# Design review: a helical minibinder against a ricin B lectin domain

The surface covered by the binder combined hydrophobic side chains from a helix, a strand and nearby loops with several acidic and polar groups. It belonged to a ricin B lectin domain-containing protein from Burkholderiaceae.

Target sequence: MAYISMSFQFAQDPTRVLGVAQNNTDGSVIGPNAPVQLRYFTDPNVQTLWDYDPTHGFIILDFSDLNGGGKLAVDFADGKVAAETPLVLRPFTGAPSQRWSISIRPGYITSLANTGLVIDDHYDSRQANNLVWAFPYNGTQAQQWTPVHAFQAVAERAPQSLRA

Starting binder, 74 residues: MTTIEVIRPLKPFLDRKAVEYAEKGLLNWNPLLEELKEKVPKIAPELDKEEVAMKAILYFAEKLNPARYKKAQQ

A model of the two together, with the target as the first chain:
Amino acid sequence: MAYISMSFQFAQDPTRVLGVAQNNTDGSVIGPNAPVQLRYFTDPNVQTLWDYDPTHGFIILDFSDLNGGGKLAVDFADGKVAAETPLVLRPFTGAPSQRWSISIRPGYITSLANTGLVIDDHYDSRQANNLVWAFPYNGTQAQQWTPVHAFQAVAERAPQSLRA
Amino acid sequence: MTTIEVIRPLKPFLDRKAVEYAEKGLLNWNPLLEELKEKVPKIAPELDKEEVAMKAILYFAEKLNPARYKKAQQ
Repeated sequence: MAYISMSFQFAQDPTRVLGVAQNNTDGSVIGPNAPVQLRYFTDPNVQTLWDYDPTHGFIILDFSDLNGGGKLAVDFADGKVAAETPLVLRPFTGAPSQRWSISIRPGYITSLANTGLVIDDHYDSRQANNLVWAFPYNGTQAQQWTPVHAFQAVAERAPQSLRA
Repeated sequence: MTTIEVIRPLKPFLDRKAVEYAEKGLLNWNPLLEELKEKVPKIAPELDKEEVAMKAILYFAEKLNPARYKKAQQ
């Protein structure tokens, strides 16, 4: 099976994407329980690229296994598949809480553990500006994402160099 | 051999290139891509060199710190 390198752009503002902090300036560490956030793609202190498995729905932080550790997957906090649960990185296990579809509801990132839940940017949450969570599907712009091939996203910002 | 297992030994080279490109303001990444396509088969001749080199470019791109980019030489 093949992973696809992707960025997940916030549809109403494509300069913001799903990402995690690189632990350089705010004390967060890219490891288990790192919060998944809505971050500017150009922020030098975030990781913004993901490997997506379209067959099983895993969303793995790109290069998270580079240093011999295991992969880190987008998951519900504590593996708790429930509405209003913050999304975090957890060690990859293949559990249903780590499975997401970008195809069964185009424009949304839907939990395969509970297809009534989607990835949602809720600015009124207690971590409102940067955090994302699982929330009941409601069709609003807060839940709409544009998956983009990572190389295409990066090439659009490289000045002239990577047009195949 | 997997793509990550190829990128792991290339990490020091990619880290140095990210610093070099940012410091010199080098905006054309094609020479790096071509160099990677030459290095990949020496490590894992069974892998698709274009695909692995492009993945390595993604690592490089995330290491390239935009705030440290010294700008084009203009």

At the start, binder helix 1 lay against the target loop around L66, helix 2 met the target's C-terminal stretch, and helix 3 crossed target F63, F151 and P44. All structures and binding effects here were computed, and none was measured. Each step compared one swap in the binder with the baseline, the best design up to that point.

## 1. N28Y

Tyrosine replaced loop residue N28, which had grazed target S161. The variant's predicted affinity roughly matched the baseline, so N28 stayed. The ring rested against target Q160, a contact that apparently added little.

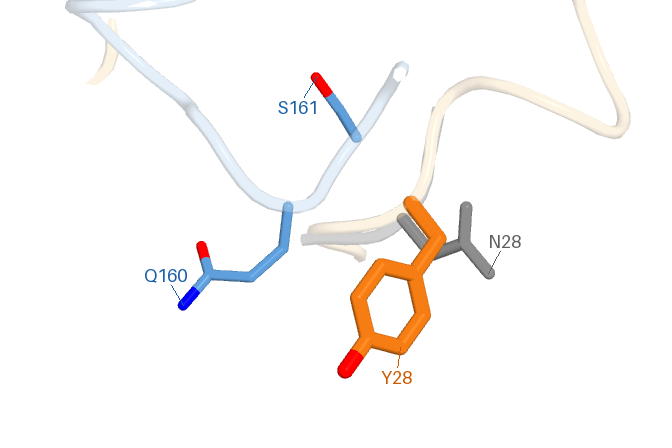
N28Y near target Q160 and S161, with the old side chain gray, the new one orange and target residues blue. The close-ups each come from a single predicted structure, whose polar contacts are dashed; the discussion ignores those that don't recur across predictions.

## 2. L58Y

Binder L58, in helix 3, had nestled among target L49, F63, A150, F151 and V154. The L58Y form was predicted to grip the target far less tightly and was dropped. It could not be placed reliably, which suggested that this hydrophobic pocket had no room for a larger ring with a polar tip.

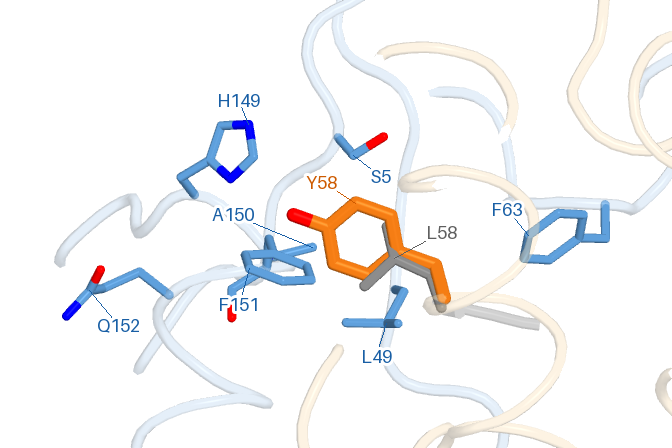
L58Y laid onto the earlier design's pose, among target residues including L49, F63, A150 and F151.

## 3. K11E

This swap reversed the charge of K11, which had leaned on target L66 from helix 1. K11E was expected to impair binding and was set aside. Glutamate hardly reached L66, and binder I4 and R8 lost their contacts with target D65. Lysine's longer chain may have covered the leucine better, and its charge may have better suited an acidic loop.

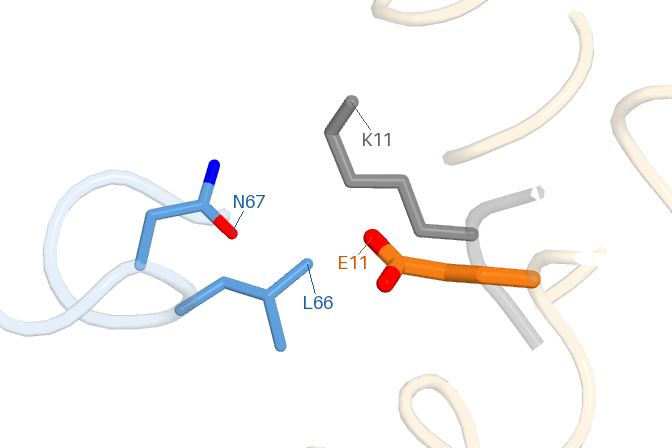
K11E beside target L66 and N67.

## 4. W29N

In helix 2, binder W29 had lain against target V154, A158 and L162, with a hydrogen bond from its backbone to target S161. The prediction for W29N: a worse binder, not retained. No dependable bound arrangement emerged, plausibly because a small amide could not replace tryptophan's broad nonpolar face.

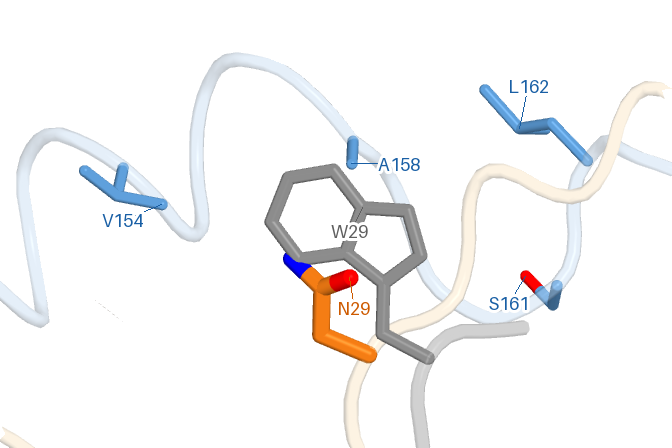
W29N with target V154, A158, S161 and L162.

## 5. R8H

Binder R8, in helix 1, had hydrogen-bonded to the backbone of target D65 and L66 while pressing against L66. Variant R8H had a predicted affinity far below the baseline and was discarded. Its placement was uncertain. Histidine, shorter and mostly uncharged, likely could not reproduce arginine's bonds to the loop.

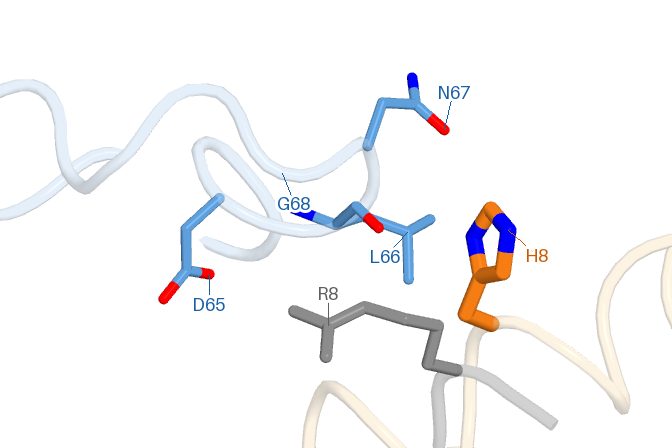
R8H at the target loop from D65 to G68.

## 6. L27D

Aspartate replaced L27, a loop residue that had only brushed target Q160 and S161. The L27D form was modelled to grip more tightly and became the baseline. D27 settled against target P159, as did binder W29, and binder N28 gained a hydrogen bond to target S161. A small polar residue may have let the loop sit more snugly along the target's tail.

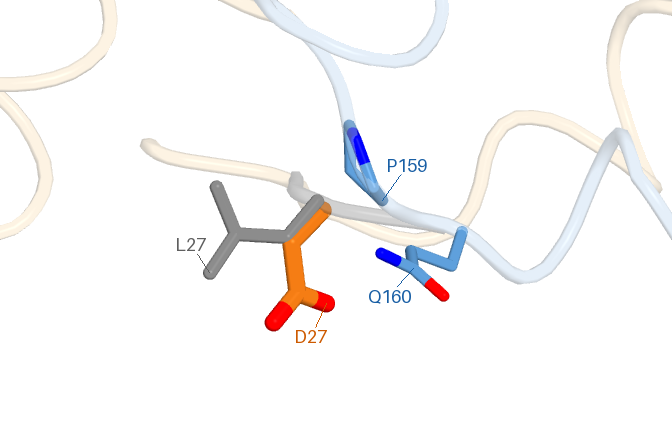
L27D next to target P159 and Q160.

## 7. R8N

Asparagine took the place of R8, the helix 1 residue bonded to the backbone of target D65 and L66. R8N was predicted to impair binding severely, and arginine stayed. N8 made only glancing contact with target L66, likely being too short to reach the backbone. Farther away, binder N28, W29 and L58 lost contacts with target S161, P159 and F151, respectively, suggesting that arginine helped seat the whole binder.

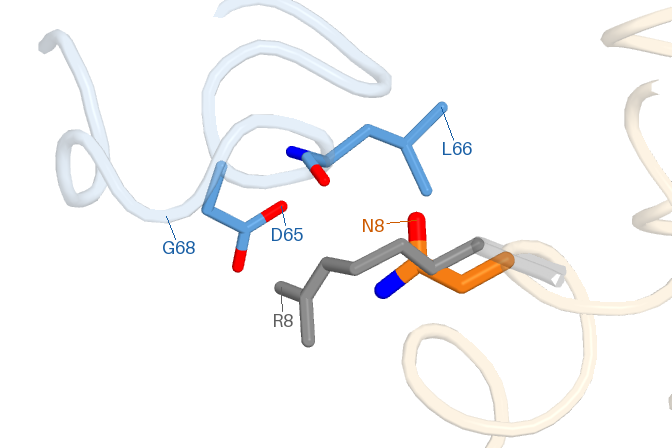
R8N with target D65, L66 and G68.

## 8. D27F

This step put an aromatic ring in place of loop residue D27, which had rested on target P159. D27F: a worse binder in the prediction, so aspartate remained. Phenylalanine merely skimmed target A158 and S161, and the contacts that binder N28 and W29 had gained in step 6 disappeared. As with leucine, hydrophobic bulk seemed to suit this loop less well.

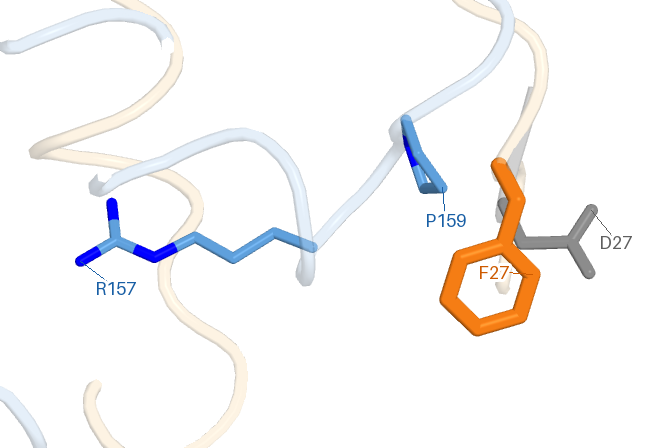
D27F near target R157 and P159.

## 9. I7M

Binder I7, in helix 1, had sat against target L66. Variant I7M showed about the same computed affinity as the baseline and was not adopted. Methionine touched target F63 instead, apparently trading one hydrophobic contact for another of similar worth.

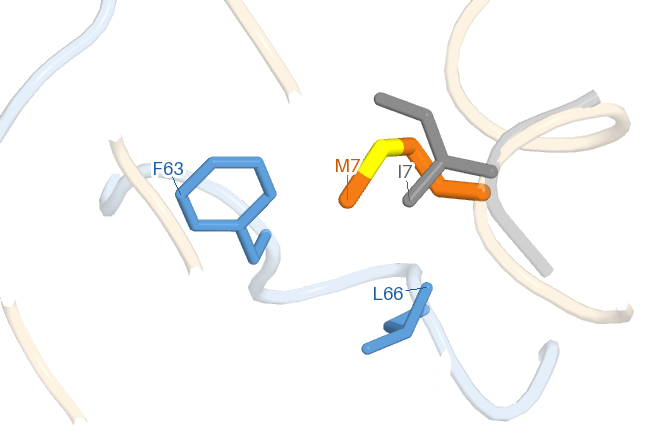
I7M beside target F63 and L66.

## 10. E62Q

In helix 3, binder E62 had contacted target Q47 and L49 and hydrogen-bonded to T48 and the backbone of T48 and L49. The E62Q form was predicted to hold the target more tightly and was carried forward with L27D.

Q62 itself only grazed target Q47 and F63. Binder D27 and N28 gained contact with target Q160, and binder N30 with target L162, while binder N28 lost its bond to target S161 and binder A61 left target V154. These contacts did not clearly explain the result, though removing a charge may have lowered the cost of burying this position.

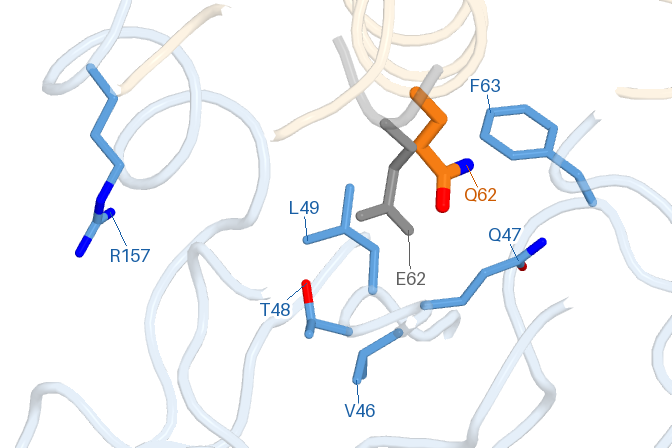
E62Q among target residues including Q47, T48, L49 and F63.

## 11. N65K

Lysine replaced N65, which sat late in helix 3 and by then scarcely met target P44. N65K was predicted to improve binding, and it joined the baseline. The binder shifted, with K65 lying along target T42, D43 and P44 and hydrogen-bonding to the backbone of target F41, D43 and V46. Binder A61 regained target V154, and binder Y69 moved from target R157 to P44. Lysine's length likely delivered its positive tip to a cluster of backbone carbonyls beyond asparagine's reach.

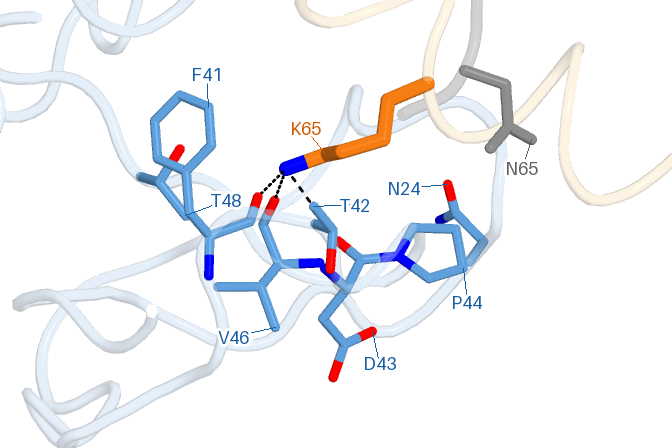
N65K with target residues including F41, T42, D43, P44 and V46.

## 12. Y59T

Binder Y59, in helix 3, had covered target F63 and L66. The computed result for Y59T: a far worse binder, leaving the baseline unchanged. The variant found no reliable position on the target. Threonine was presumably too small to span both hydrophobic side chains, and its branching may also have strained the helix.

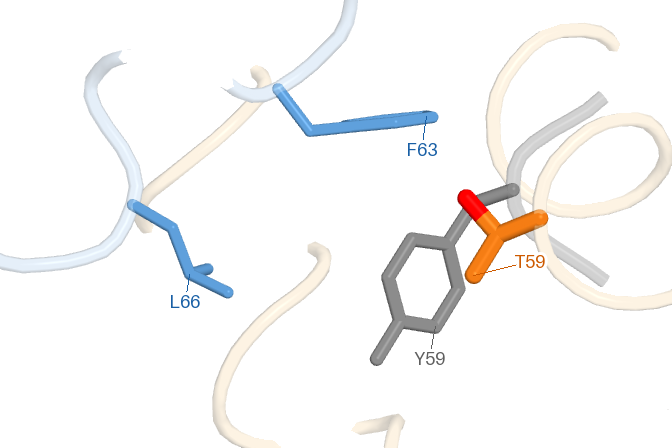
Y59T next to target F63 and L66.

## 13. M54E

Glutamate replaced M54, which had touched target F151 from helix 3. The variant's expected affinity was about level with the baseline, and methionine was kept. E54 still lay against F151, perhaps using its nonpolar stem while leaving the charge exposed to water.

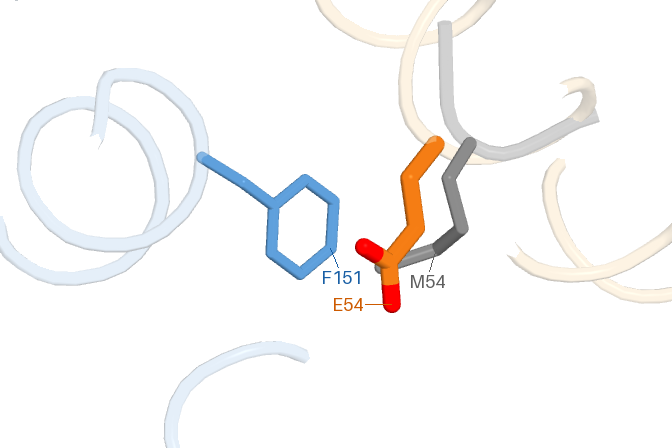
M54E beside target F151.

## 14. I7V

This swap trimmed one carbon from I7, a helix 1 neighbour of target L66. The I7V form was predicted to grip less tightly and was dropped. Valine still reached L66, but binder I4 lost contact with target D65. Since methionine had been tolerated, the position seemed to need sufficient hydrophobic bulk more than one exact shape.

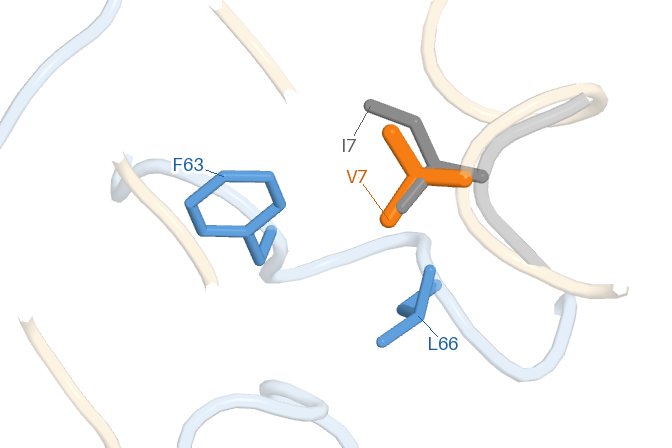
I7V with target F63 and L66.

## 15. L58V

Valine replaced L58 of helix 3 in the pocket formed by target L49, F63, A150, F151 and V154. L58V was expected to weaken binding and was not kept. V58 no longer reached L49 or V154, and new contacts from binder N28 and N30 to target S161 apparently did not compensate. Together with the tyrosine result, this suggested a pocket sized for leucine.

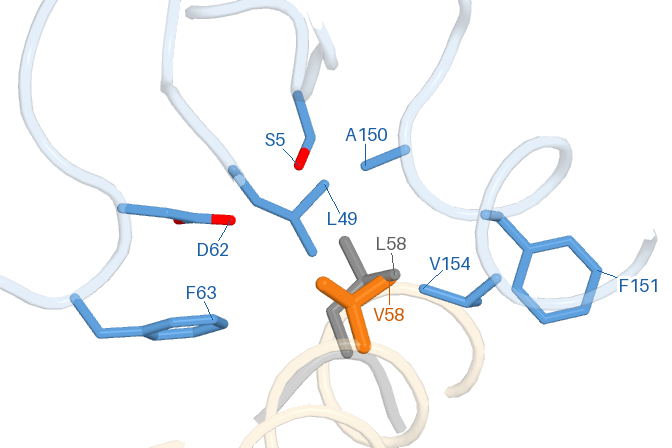
L58V among target residues including L49, F63, A150, F151 and V154.

## 16. K63Y

Binder K63, in helix 3, had made no consistent contact with the target. K63Y: predicted to be a worse binder, so lysine stayed. Y63 hydrogen-bonded to target Q47 and binder Q62 to target T48, but binder A61 parted from target V154. The lost packing may have outweighed the added bonds, though the contacts did not settle the cause.

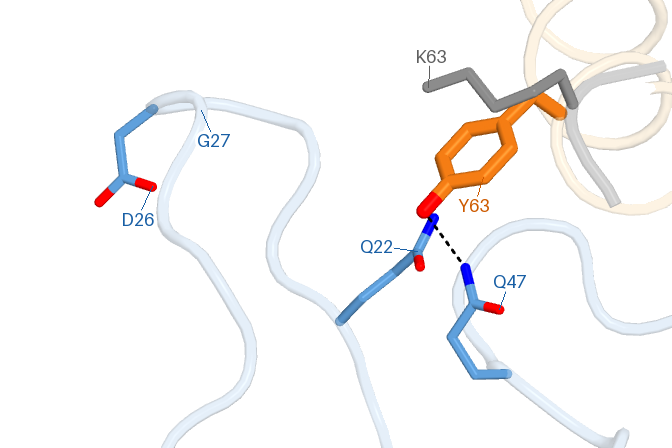
K63Y near target Q22, D26, G27 and Q47.

## The final design

The best design carried L27D/E62Q/N65K. It was predicted to bind far better than the starting binder, and its interface was modelled with confidence.

Final sequence: MTTIEVIRPLKPFLDRKAVEYAEKGLDNWNPLLEELKEKVPKIAPELDKEEVAMKAILYFAQKLKPARYKKAQQ

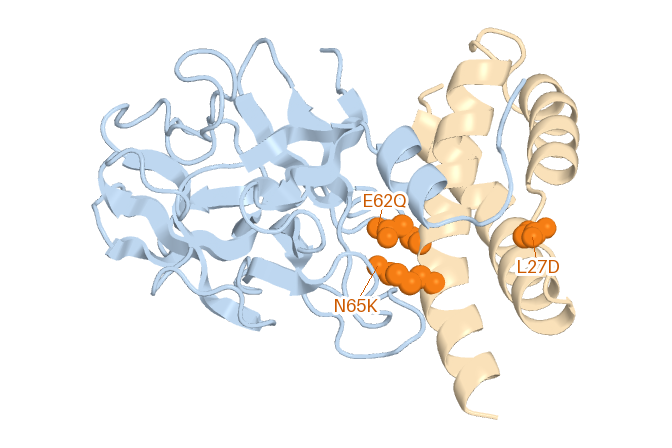
The whole final complex, with the target pale blue, the binder pale orange and side chains that differ from the start as orange spheres.

## What this target wants from a binder

The predictions favored a closely fitted hydrophobic centre: leucine at binder position 58 in the pocket between target F63 and F151, and tyrosine at 59 across target F63 and L66. Beside these, they favored isoleucine or methionine at binder position 7, and tryptophan at 29 against target A158 and L162.

Long, positive side chains were preferred at the target's loops, with binder R8 and K65 bonding to backbone and binder K11 resting on target L66. Neutral glutamine was favored over glutamate at binder position 62, and aspartate over bulky hydrophobic residues at 27. Binder positions 28 and 54 each tolerated the one swap tried. Binder K55, salt-bridged to target D51 and D62, was never varied, nor were the binder's packing residues I4, I57, A61 and Y69, so their importance remained untested.

The predictions argued against shortening binder residues 7, 8, 29 or 59, making 58 larger or smaller, reversing the charge at 11, or placing tyrosine at 63.